# Antibody variants against the small subunit of acetolactate synthase

The target is the small, regulatory subunit of acetolactate synthase isozyme II from Hahella.

Target sequence: MNAKPHPQTIFECKISSQPGALERVMRVVRVRGFQVEDLRLQRLPDGYEAQLTVSGSRPPETLLRQLQKLLDVKGLKALNQPTQTSTPELACA

Starting antibody Fv: VH: QVQLVQSGAEVKKPGSSVKVSCKASGGTLIGSNIHWVRQAPGQGLEWMGIILPRLAHAYYNQRFKGRVTITADESTSTAYMELSSLRSEDTAVYYCARENLRSTENKSMDVWGQGTLVTVSS VL: DIVMTQTPLSLSVTPGQPASISCRSSQSLDLDDDDRDLHWYLQKPGQSPQLLIYEISNRFSGVPDRFSGSGSGTDFTLKISRVEAEDVGVYYCMQDNDSMHTFGQGTKLEIK

Structure prediction before any mutation:
């Protein structure tokens, strides 16, 4: 019997080019108790397009609310978690 | 200045539902989160839940799990709170409150509706 | 759930005298300089609550400078340097550190 990993949530957003913007985003993730599993950035003329994958035991809504408050972050979206988790039958197969 | 205007008082029977509206006047719900807070007669404030209208996402105080639904209609700048399976203990004033996301400072609930009295009696 | 405990639950103050209200949380609310998850609200008689102090110590727009907030960790204080008749009402602390937001029980302030 293995411990189940925490669910992952993918956020997409634009991050401003202001100094320290990325660090402020990462600090919020850490302070609110989530782990960063993956971060992808694409440079834009006025900042970055970001895809951030996090995991944690707390509801991702706590992180959504706090990320919304950062002036550095625009266009925040939470990509769907898997529509369905595997049923217990599938997990046992 | 943004004002939150709520629907009028209601008298309900146990087991029924109530839906309270909260309309932004002089502004919109864009750039805001909307909280719902209630206050039973002679009691303190109790947080019920929040909607993030831009994300069409709501979450709730677990005490109300399964009985409360919070929605928003951005086209009318109106948020709604529906409480089902009403009990006499649900007699309270229900407030909506705005959390402004466009501020340069983090602010909590900075604009409050006038409150809506819901009375649940046999 | 984070429990918020206010003391005293009631105050009766002579006009012009100071008042102090304590709020204690069951776990720490100041994560660092940028995330201070403790706020104060005032509900005057017959009115909706209004934001008074946000993030421990910041006065909301229009709040007189006789109001101040302080504290860290689990212990927070609201002070009124000179109470005026308009300050009558119930004061609530509130935390939004997690998804379950909670208020203290309230402290009723009256004029002697």
């Amino acid at each position: 019997m293995n411990a189940k990993p925490h669910p992952q949530t993918i956020f997409e957003c634009k991050i401003s080019s202001q100094p320290g913007a990325l660090e402020r985003v990462m600090r919020v993730v850490r302070v609110r108790g989530f782990q960063v599993e993956d971060l992808r950035l694409q440079r834009l003329p006025d900042g970055y397009e970001a895809q951030l994958t996090v995991s944690g035991s707390r509801p991702p809504e706590t992180l959504l609310r706090q990320l919304q408050k950062l002036l550095d972050v625009k266009g925040l979206k939470a990509l769907n978690q898997p529509t369905q988790t595997s049923t217990p039958e599938l997990a046992c197969a | 200045q943004v004002q939150l205007v709520q629907s009028g008082a209601e008298v309900k029977k146990p087991g029924s539902s109530v839906k309270v509206s909260c309309k932004a006047s002089g502004g919109t719900l864009i750039g805001s989160n909307i909280h719902w807070v209630r206050q039973a007669p002679g009691q303190g404030l109790e947080w019920m839940g929040i909607i993030l209208p831009r994300l069409a996402h709501a979450y709730y105080n677990q005490r109300f799990k399964g009985r409360v639904t919070i929605t928003a209609d951005e086209s009318t700048s109106t948020a709604y709170m529906e409480l089902s399976s009403l009990r006499s203990e649900d007699t309270a004033v229900y407030y909506c409150a705005r959390e402004n996301l466009r501020s340069t400072e983090n602010k909590s609930m900075d604009v409050w509706g006038q409150g809506t009295l819901v009375t649940v009696s046999s | 759930d984070i429990v918020m405990t206010q003391t005293p639950l009631s105050l009766s103050v002579t006009p012009g005298q100071p008042a102090s209200i304590s709020c204690r949380s069951s776990q720490s609310l100041d994560l660092d300089d940028d995330d201070r998850d403790l706020h104060w609200y005032l509900q005057k008689p017959g009115q909706s609550p209004q934001l008074l102090i946000y993030e421990i110590s910041n006065r909301f727009s229009g709040v007189p400078d006789r109001f101040s907030g302080s504290g860290s960790g689990t212990d927070f204080t609201l002070k009124i340097s000179r109470v005026e008749a308009e300050d009558v009402g119930v004061y609530y602390c509130m935390q939004d550190n997690d998804s379950m937001h909670t208020f203290g029980q309230g402290t009723k302030l009256e004029i002697k």

The site is largely helical and rich in positive charge. The light chain faces target Arg27, Val31, Arg32 and Arg58, the heavy chain covers target Glu61, Leu64, Gln68 and Lys69, and both reach target Arg65. Residues are numbered sequentially along each chain, rather than by an antibody scheme. All structures and binding effects here are computed, not measured.

## Round 1: heavy serine 103 to tyrosine, light aspartate 35 to tyrosine

The pair is predicted to be tolerated, without gain, so the starting design remains the current lead. In CDR-L1, light Tyr35 trades salt bridges with target Arg27 and Arg32 for packing against Val31 and Arg32, changes that may offset each other. In CDR-H3, heavy Ser103 has no stable partner, and tyrosine only grazes target Lys69.

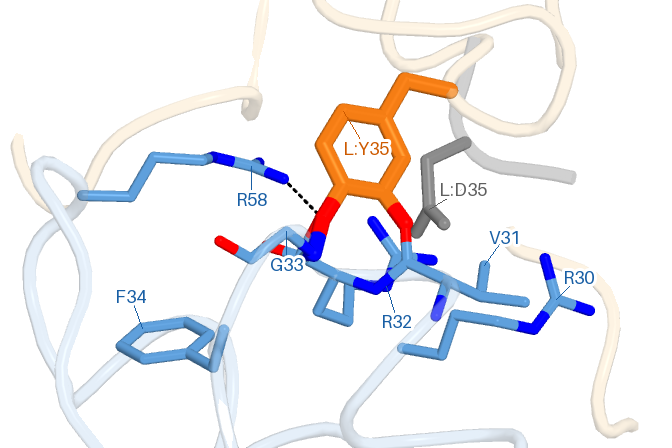
Light aspartate 35 to tyrosine near target Val31 and Arg32, with the old side chain gray, the new one orange and target residues blue. The close-ups each come from a single predicted structure, whose polar contacts are dashed; the text follows the consensus of the predictions, so the two can differ.

## Round 2: heavy arginine 54 to glycine, heavy glutamate 99 to arginine

The predicted effect is strongly negative. No reliable binding pose emerges, so we reason from the old contacts. Heavy Glu99 in CDR-H3 forms salt bridges with target Arg65 and Lys69, which would probably repel an arginine. Heavy Arg54 only skims target Gln68, though glycine could also loosen CDR-H2.

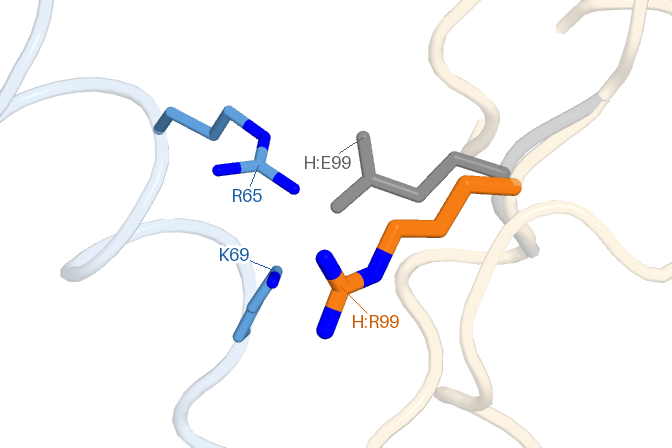
Heavy glutamate 99 to arginine, overlaid on the earlier pose beside target Arg65 and Lys69.

## Round 3: heavy histidine 57 to isoleucine

This variant is predicted to bind much more tightly and becomes the current lead. Heavy His57 in CDR-H2 lies against target Glu61 and hydrogen-bonds to it. Isoleucine instead meets target Gln81, the antibody shifts, and light Leu31 gains contact with target Arg32. A branched, nonpolar side chain may allow a better overall fit that outweighs the lost hydrogen bond.

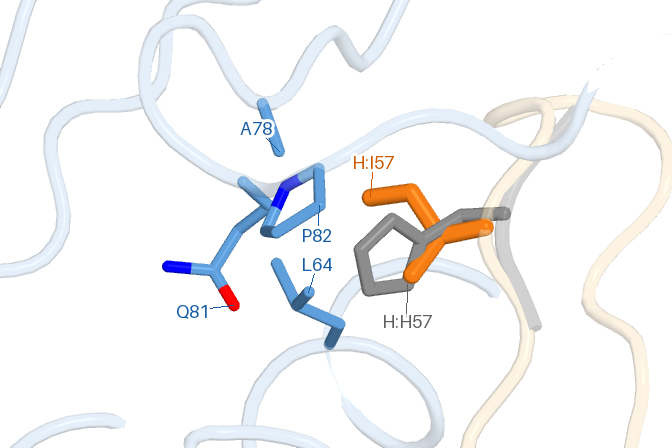
Heavy histidine 57 to isoleucine, with target Leu64, Ala78 and Gln81.

## Round 4: light aspartate 34 to isoleucine

Predicted binding is about the same, and the mutation is not kept. This CDR-L1 position gives up a salt bridge with target Arg27 and rests against Arg27 and Val31 instead. Nonpolar contact seems to compensate for the charge pair.

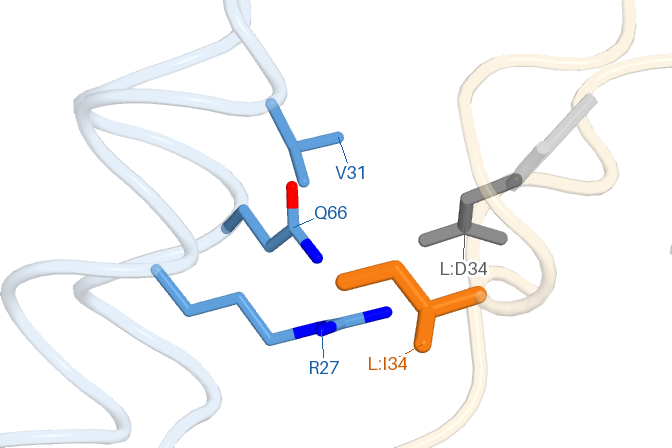
Light aspartate 34 to isoleucine beside target Arg27 and Val31.

## Round 5: light serine 99 to glutamine, light histidine 101 to valine

Together these mutations are predicted to be severely damaging. In the current lead's CDR-L3, light Ser99 sits against target Pro59, while light His101 contacts and hydrogen-bonds to target Glu61. The variant cannot be placed reliably. Glutamine may be too large, and a valine side chain cannot hydrogen-bond, but their separate effects are unknown.

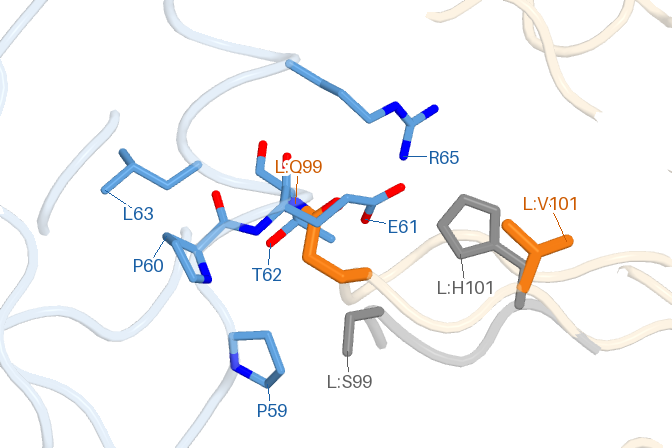
Light serine 99 to glutamine and histidine 101 to valine, overlaid on the earlier pose near target Pro59 and Glu61.

## Round 6: light aspartate 32 to tryptophan

The variant is predicted to bind more weakly. In the current lead, light Asp32 forms a salt bridge with target Arg30. Tryptophan lies across target Val31, Gly33 and Arg58 in a shifted pose. Light Asp33 takes over the bridge, but light Leu31 loses target Val31 and Arg32, suggesting that the bulky ring displaces useful CDR-L1 packing.

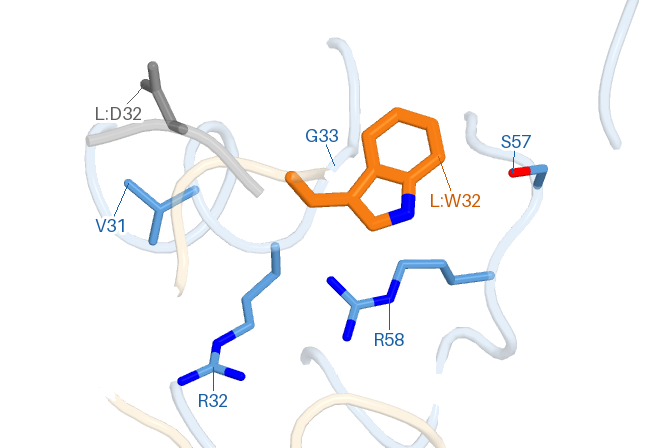
Light aspartate 32 to tryptophan near target Val31, Gly33 and Arg58.

## Round 7: heavy leucine 55 to aspartate

Here the predicted effect is large and negative. Heavy Leu55 in CDR-H2 nestles against target Leu64 and Leu76, and the aspartate variant yields no dependable pose. Stripping water from a carboxylate to set it on this hydrophobic patch is probably costly.

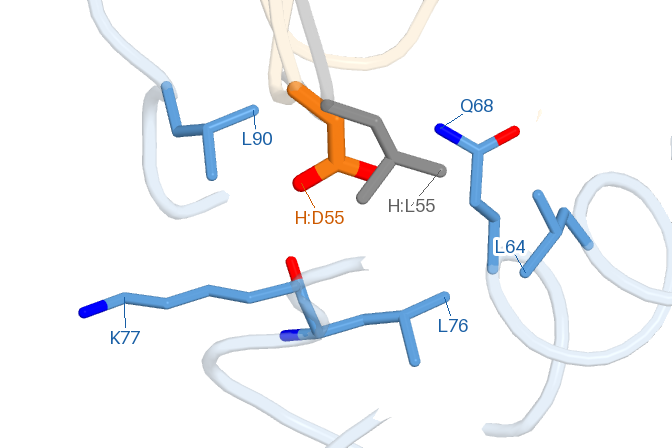
Heavy leucine 55 to aspartate, overlaid on the earlier pose by target Leu64 and Leu76.

## Round 8: light methionine 100 to proline

Proline is predicted to be advantageous and joins heavy Ile57 in the current lead. Neither residue at this CDR-L3 position keeps contact with the target. The pose nevertheless changes: heavy Ile50 reaches target Arg65, heavy Tyr59 reaches target Leu64, and light Asn97 adds a hydrogen bond to target Arg58. Proline restricts the backbone, so it may act by shaping the loop.

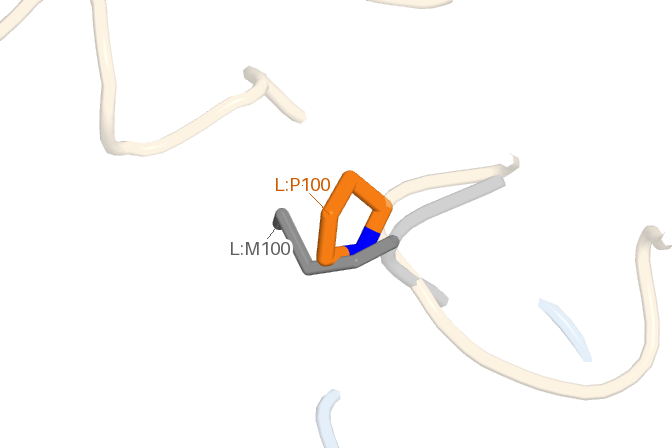
Light methionine 100 to proline, with no target residue near enough to draw.

## Round 9: heavy leucine 55 to phenylalanine, light asparagine 97 to serine

This combination is predicted to bind far more weakly. Heavy Phe55 keeps target Gln68 and Leu76 but exchanges Leu64 for Lys77. Light Ser97 loses the hydrogen bonds to target Arg58. New contacts, heavy Leu52 with target Leu64 and light Asp34 with target Arg27, do not compensate. The lost bonds, a poorly fitting ring or both could be responsible.

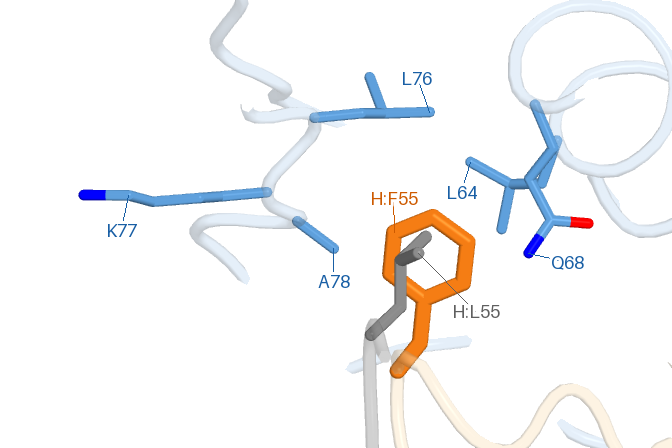
Heavy leucine 55 to phenylalanine among target Leu64, Gln68, Leu76 and Lys77.

## Round 10: heavy isoleucine 50 to glutamine, heavy isoleucine 57 to glutamine

These CDR-H2 mutations are predicted to be very damaging as a pair. Heavy Ile50 touches target Glu61 and Arg65; glutamine adds a hydrogen bond to Glu61 but leaves Arg65. Heavy Gln57 retains only faint contact with target Gln81. The antibody moves, and among other rearrangements heavy Asn33 loses its hydrogen bond to target Gln68. Nonpolar packing seems preferable at one or both positions.

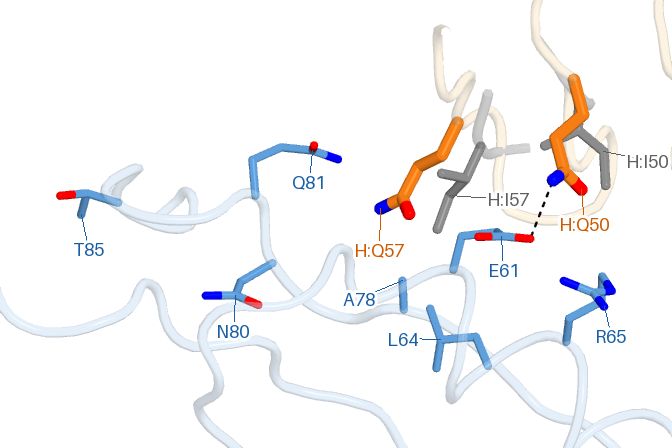
Heavy isoleucines 50 and 57 to glutamine, with target Glu61, Arg65 and Gln81.

## Round 11: light aspartate 34 to glutamine

The predicted effect is neutral, and the current lead stands. Light Asp34 now only brushes target Arg27, whereas glutamine lies along it and forms a hydrogen bond. Light Asp96 meanwhile loses its packing against target Arg65. As in round 4, this position appears permissive.

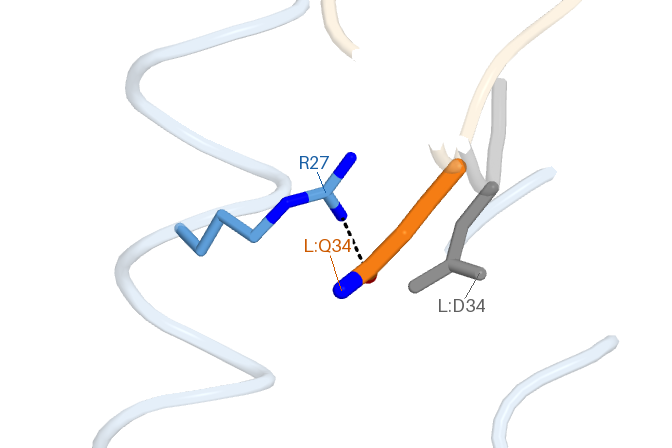
Light aspartate 34 to glutamine beside target Arg27.

## Round 12: light aspartate 96 to serine

Serine is predicted to be damaging. Light Asp96 in CDR-L3 rests against target Arg65 and forms a salt bridge with it. The smaller, neutral serine makes only glancing contact with target Arg32, Thr62 and Arg65, which suggests that the charge pair matters.

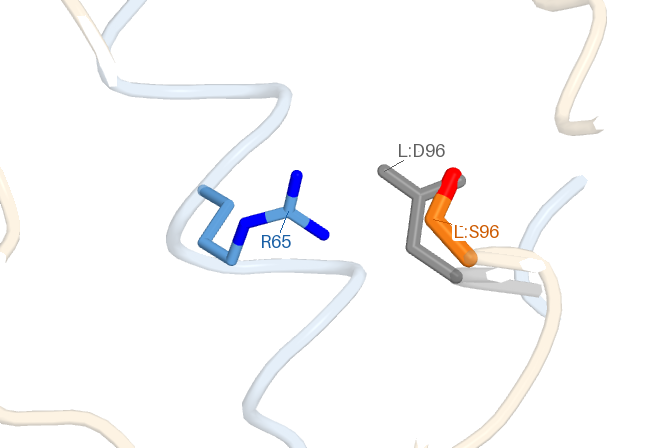
Light aspartate 96 to serine beside target Arg65.

## Round 13: heavy alanine 58 to threonine, light aspartate 35 to leucine

The predicted effect is positive, and both mutations enter the current lead. Light Leu35 replaces salt bridges to target Arg27 and Arg32 with packing against Val31 and Arg32. In CDR-H2, heavy Ala58 grazes target Gln84, while threonine has no lasting contact.

Elsewhere, heavy Tyr59 moves from target Leu64 to Pro59, heavy Glu99 settles against target Arg65, and heavy Thr104 meets target Leu71. Light Leu31 and Asp96 lose packing against target Val31 and Arg65, respectively. Leucine plausibly suits the nonpolar surface at Val31, but tyrosine makes similar contacts in round 1 without net gain, and neither mutation is tested alone.

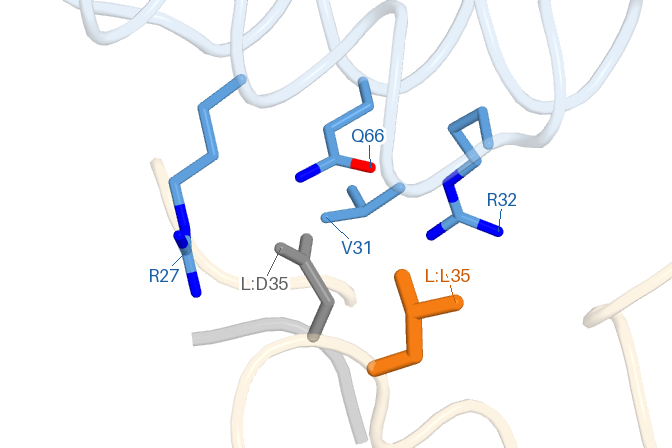
Light aspartate 35 to leucine near target Arg27, Val31 and Arg32.

## Round 14: light aspartate 96 to tryptophan

With tryptophan, the antibody is predicted to bind more weakly. The ring leans on target Arg65 but cannot form the salt bridge, and the altered pose brings light Asp32 against target Val31. Both a small and a large neutral replacement fall short, which points to a need for negative charge.

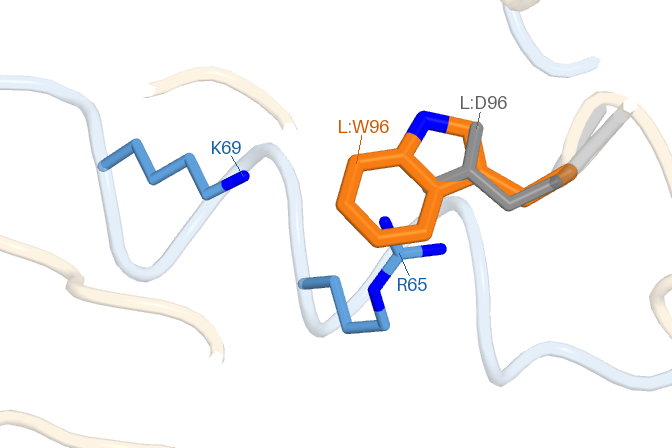
Light aspartate 96 to tryptophan near target Arg65 and Lys69.

## Round 15: heavy threonine 58 to proline

This mutation has a negative predicted effect. Neither residue holds a target contact, but nearby heavy Leu55 loses target Gln68 and heavy Tyr59 loses target Pro59. Contacts gained by heavy Leu52 and light Asp32 and Asp34 do not make up for it. Proline may distort CDR-H2 and misplace its neighbours.

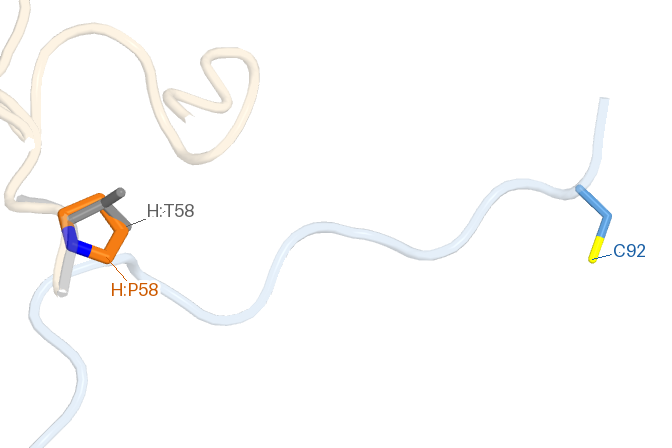
Heavy threonine 58 to proline, with target Cys92.

## Round 16: heavy isoleucine 57 to proline, light asparagine 97 to arginine

The pair is predicted to be highly damaging. Heavy Pro57 loses contact with target Gln81, and light Arg97 puts a positive charge beside target Arg58, where asparagine makes hydrogen bonds. The pose changes, adding contacts from heavy Asn106 and light Asp96 to target Arg65. Lost packing and charge repulsion could each outweigh those gains.

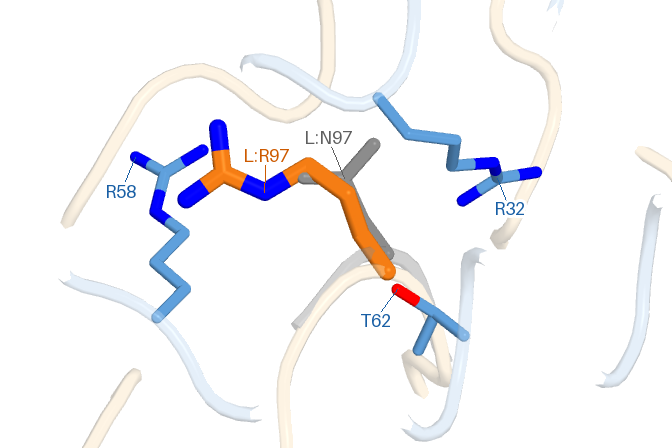
Light asparagine 97 to arginine near target Arg32, Arg58 and Thr62.

## The resulting design

The best design is the lead from round 13, predicted to bind far more tightly than the start. It carries heavy histidine 57 to isoleucine, heavy alanine 58 to threonine, light aspartate 35 to leucine and light methionine 100 to proline. Its interface is modelled with confidence.

Final sequence: VH: QVQLVQSGAEVKKPGSSVKVSCKASGGTLIGSNIHWVRQAPGQGLEWMGIILPRLAITYYNQRFKGRVTITADESTSTAYMELSSLRSEDTAVYYCARENLRSTENKSMDVWGQGTLVTVSS VL: DIVMTQTPLSLSVTPGQPASISCRSSQSLDLDDDLRDLHWYLQKPGQSPQLLIYEISNRFSGVPDRFSGSGSGTDFTLKISRVEAEDVGVYYCMQDNDSPHTFGQGTKLEIK

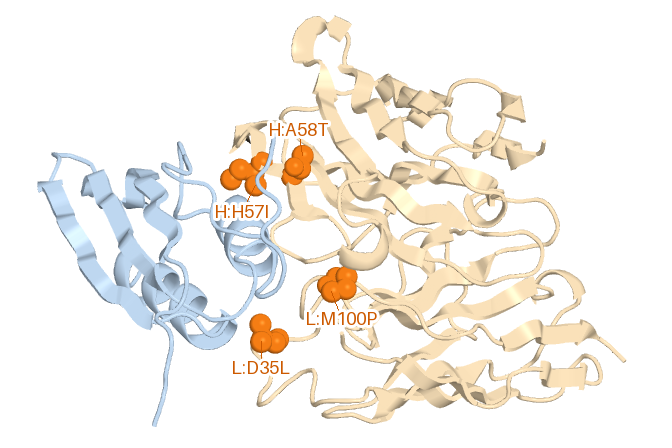
The final complex, with the target pale blue, the antibody pale orange and side chains that differ from the start as orange spheres.

## What this target wants from a binder

The predictions favor acidic side chains facing target Arg65 and Lys69. The evidence is clearest for light Asp96, while heavy Glu99 is changed only in a pair. Paired mutations also support keeping hydrogen-bonding residues: light Asn97 at target Arg58, and light Ser99 and His101 around target Pro59 and Glu61.

Medium-sized aliphatic side chains are favored at heavy 55, against target Leu64 and Leu76, and at heavy 57, against target Gln81. Light Leu35, over target Val31 and Arg32, is favored together with heavy Thr58. Light 34 accepts acidic, polar or nonpolar residues.

The predictions argue against positive charge facing the target's arginines, a carboxylate on its leucine patch, and tryptophan at light 32. Positions without target contacts also count, and each must be judged separately: proline is favored at light 100 but disfavored at heavy 58.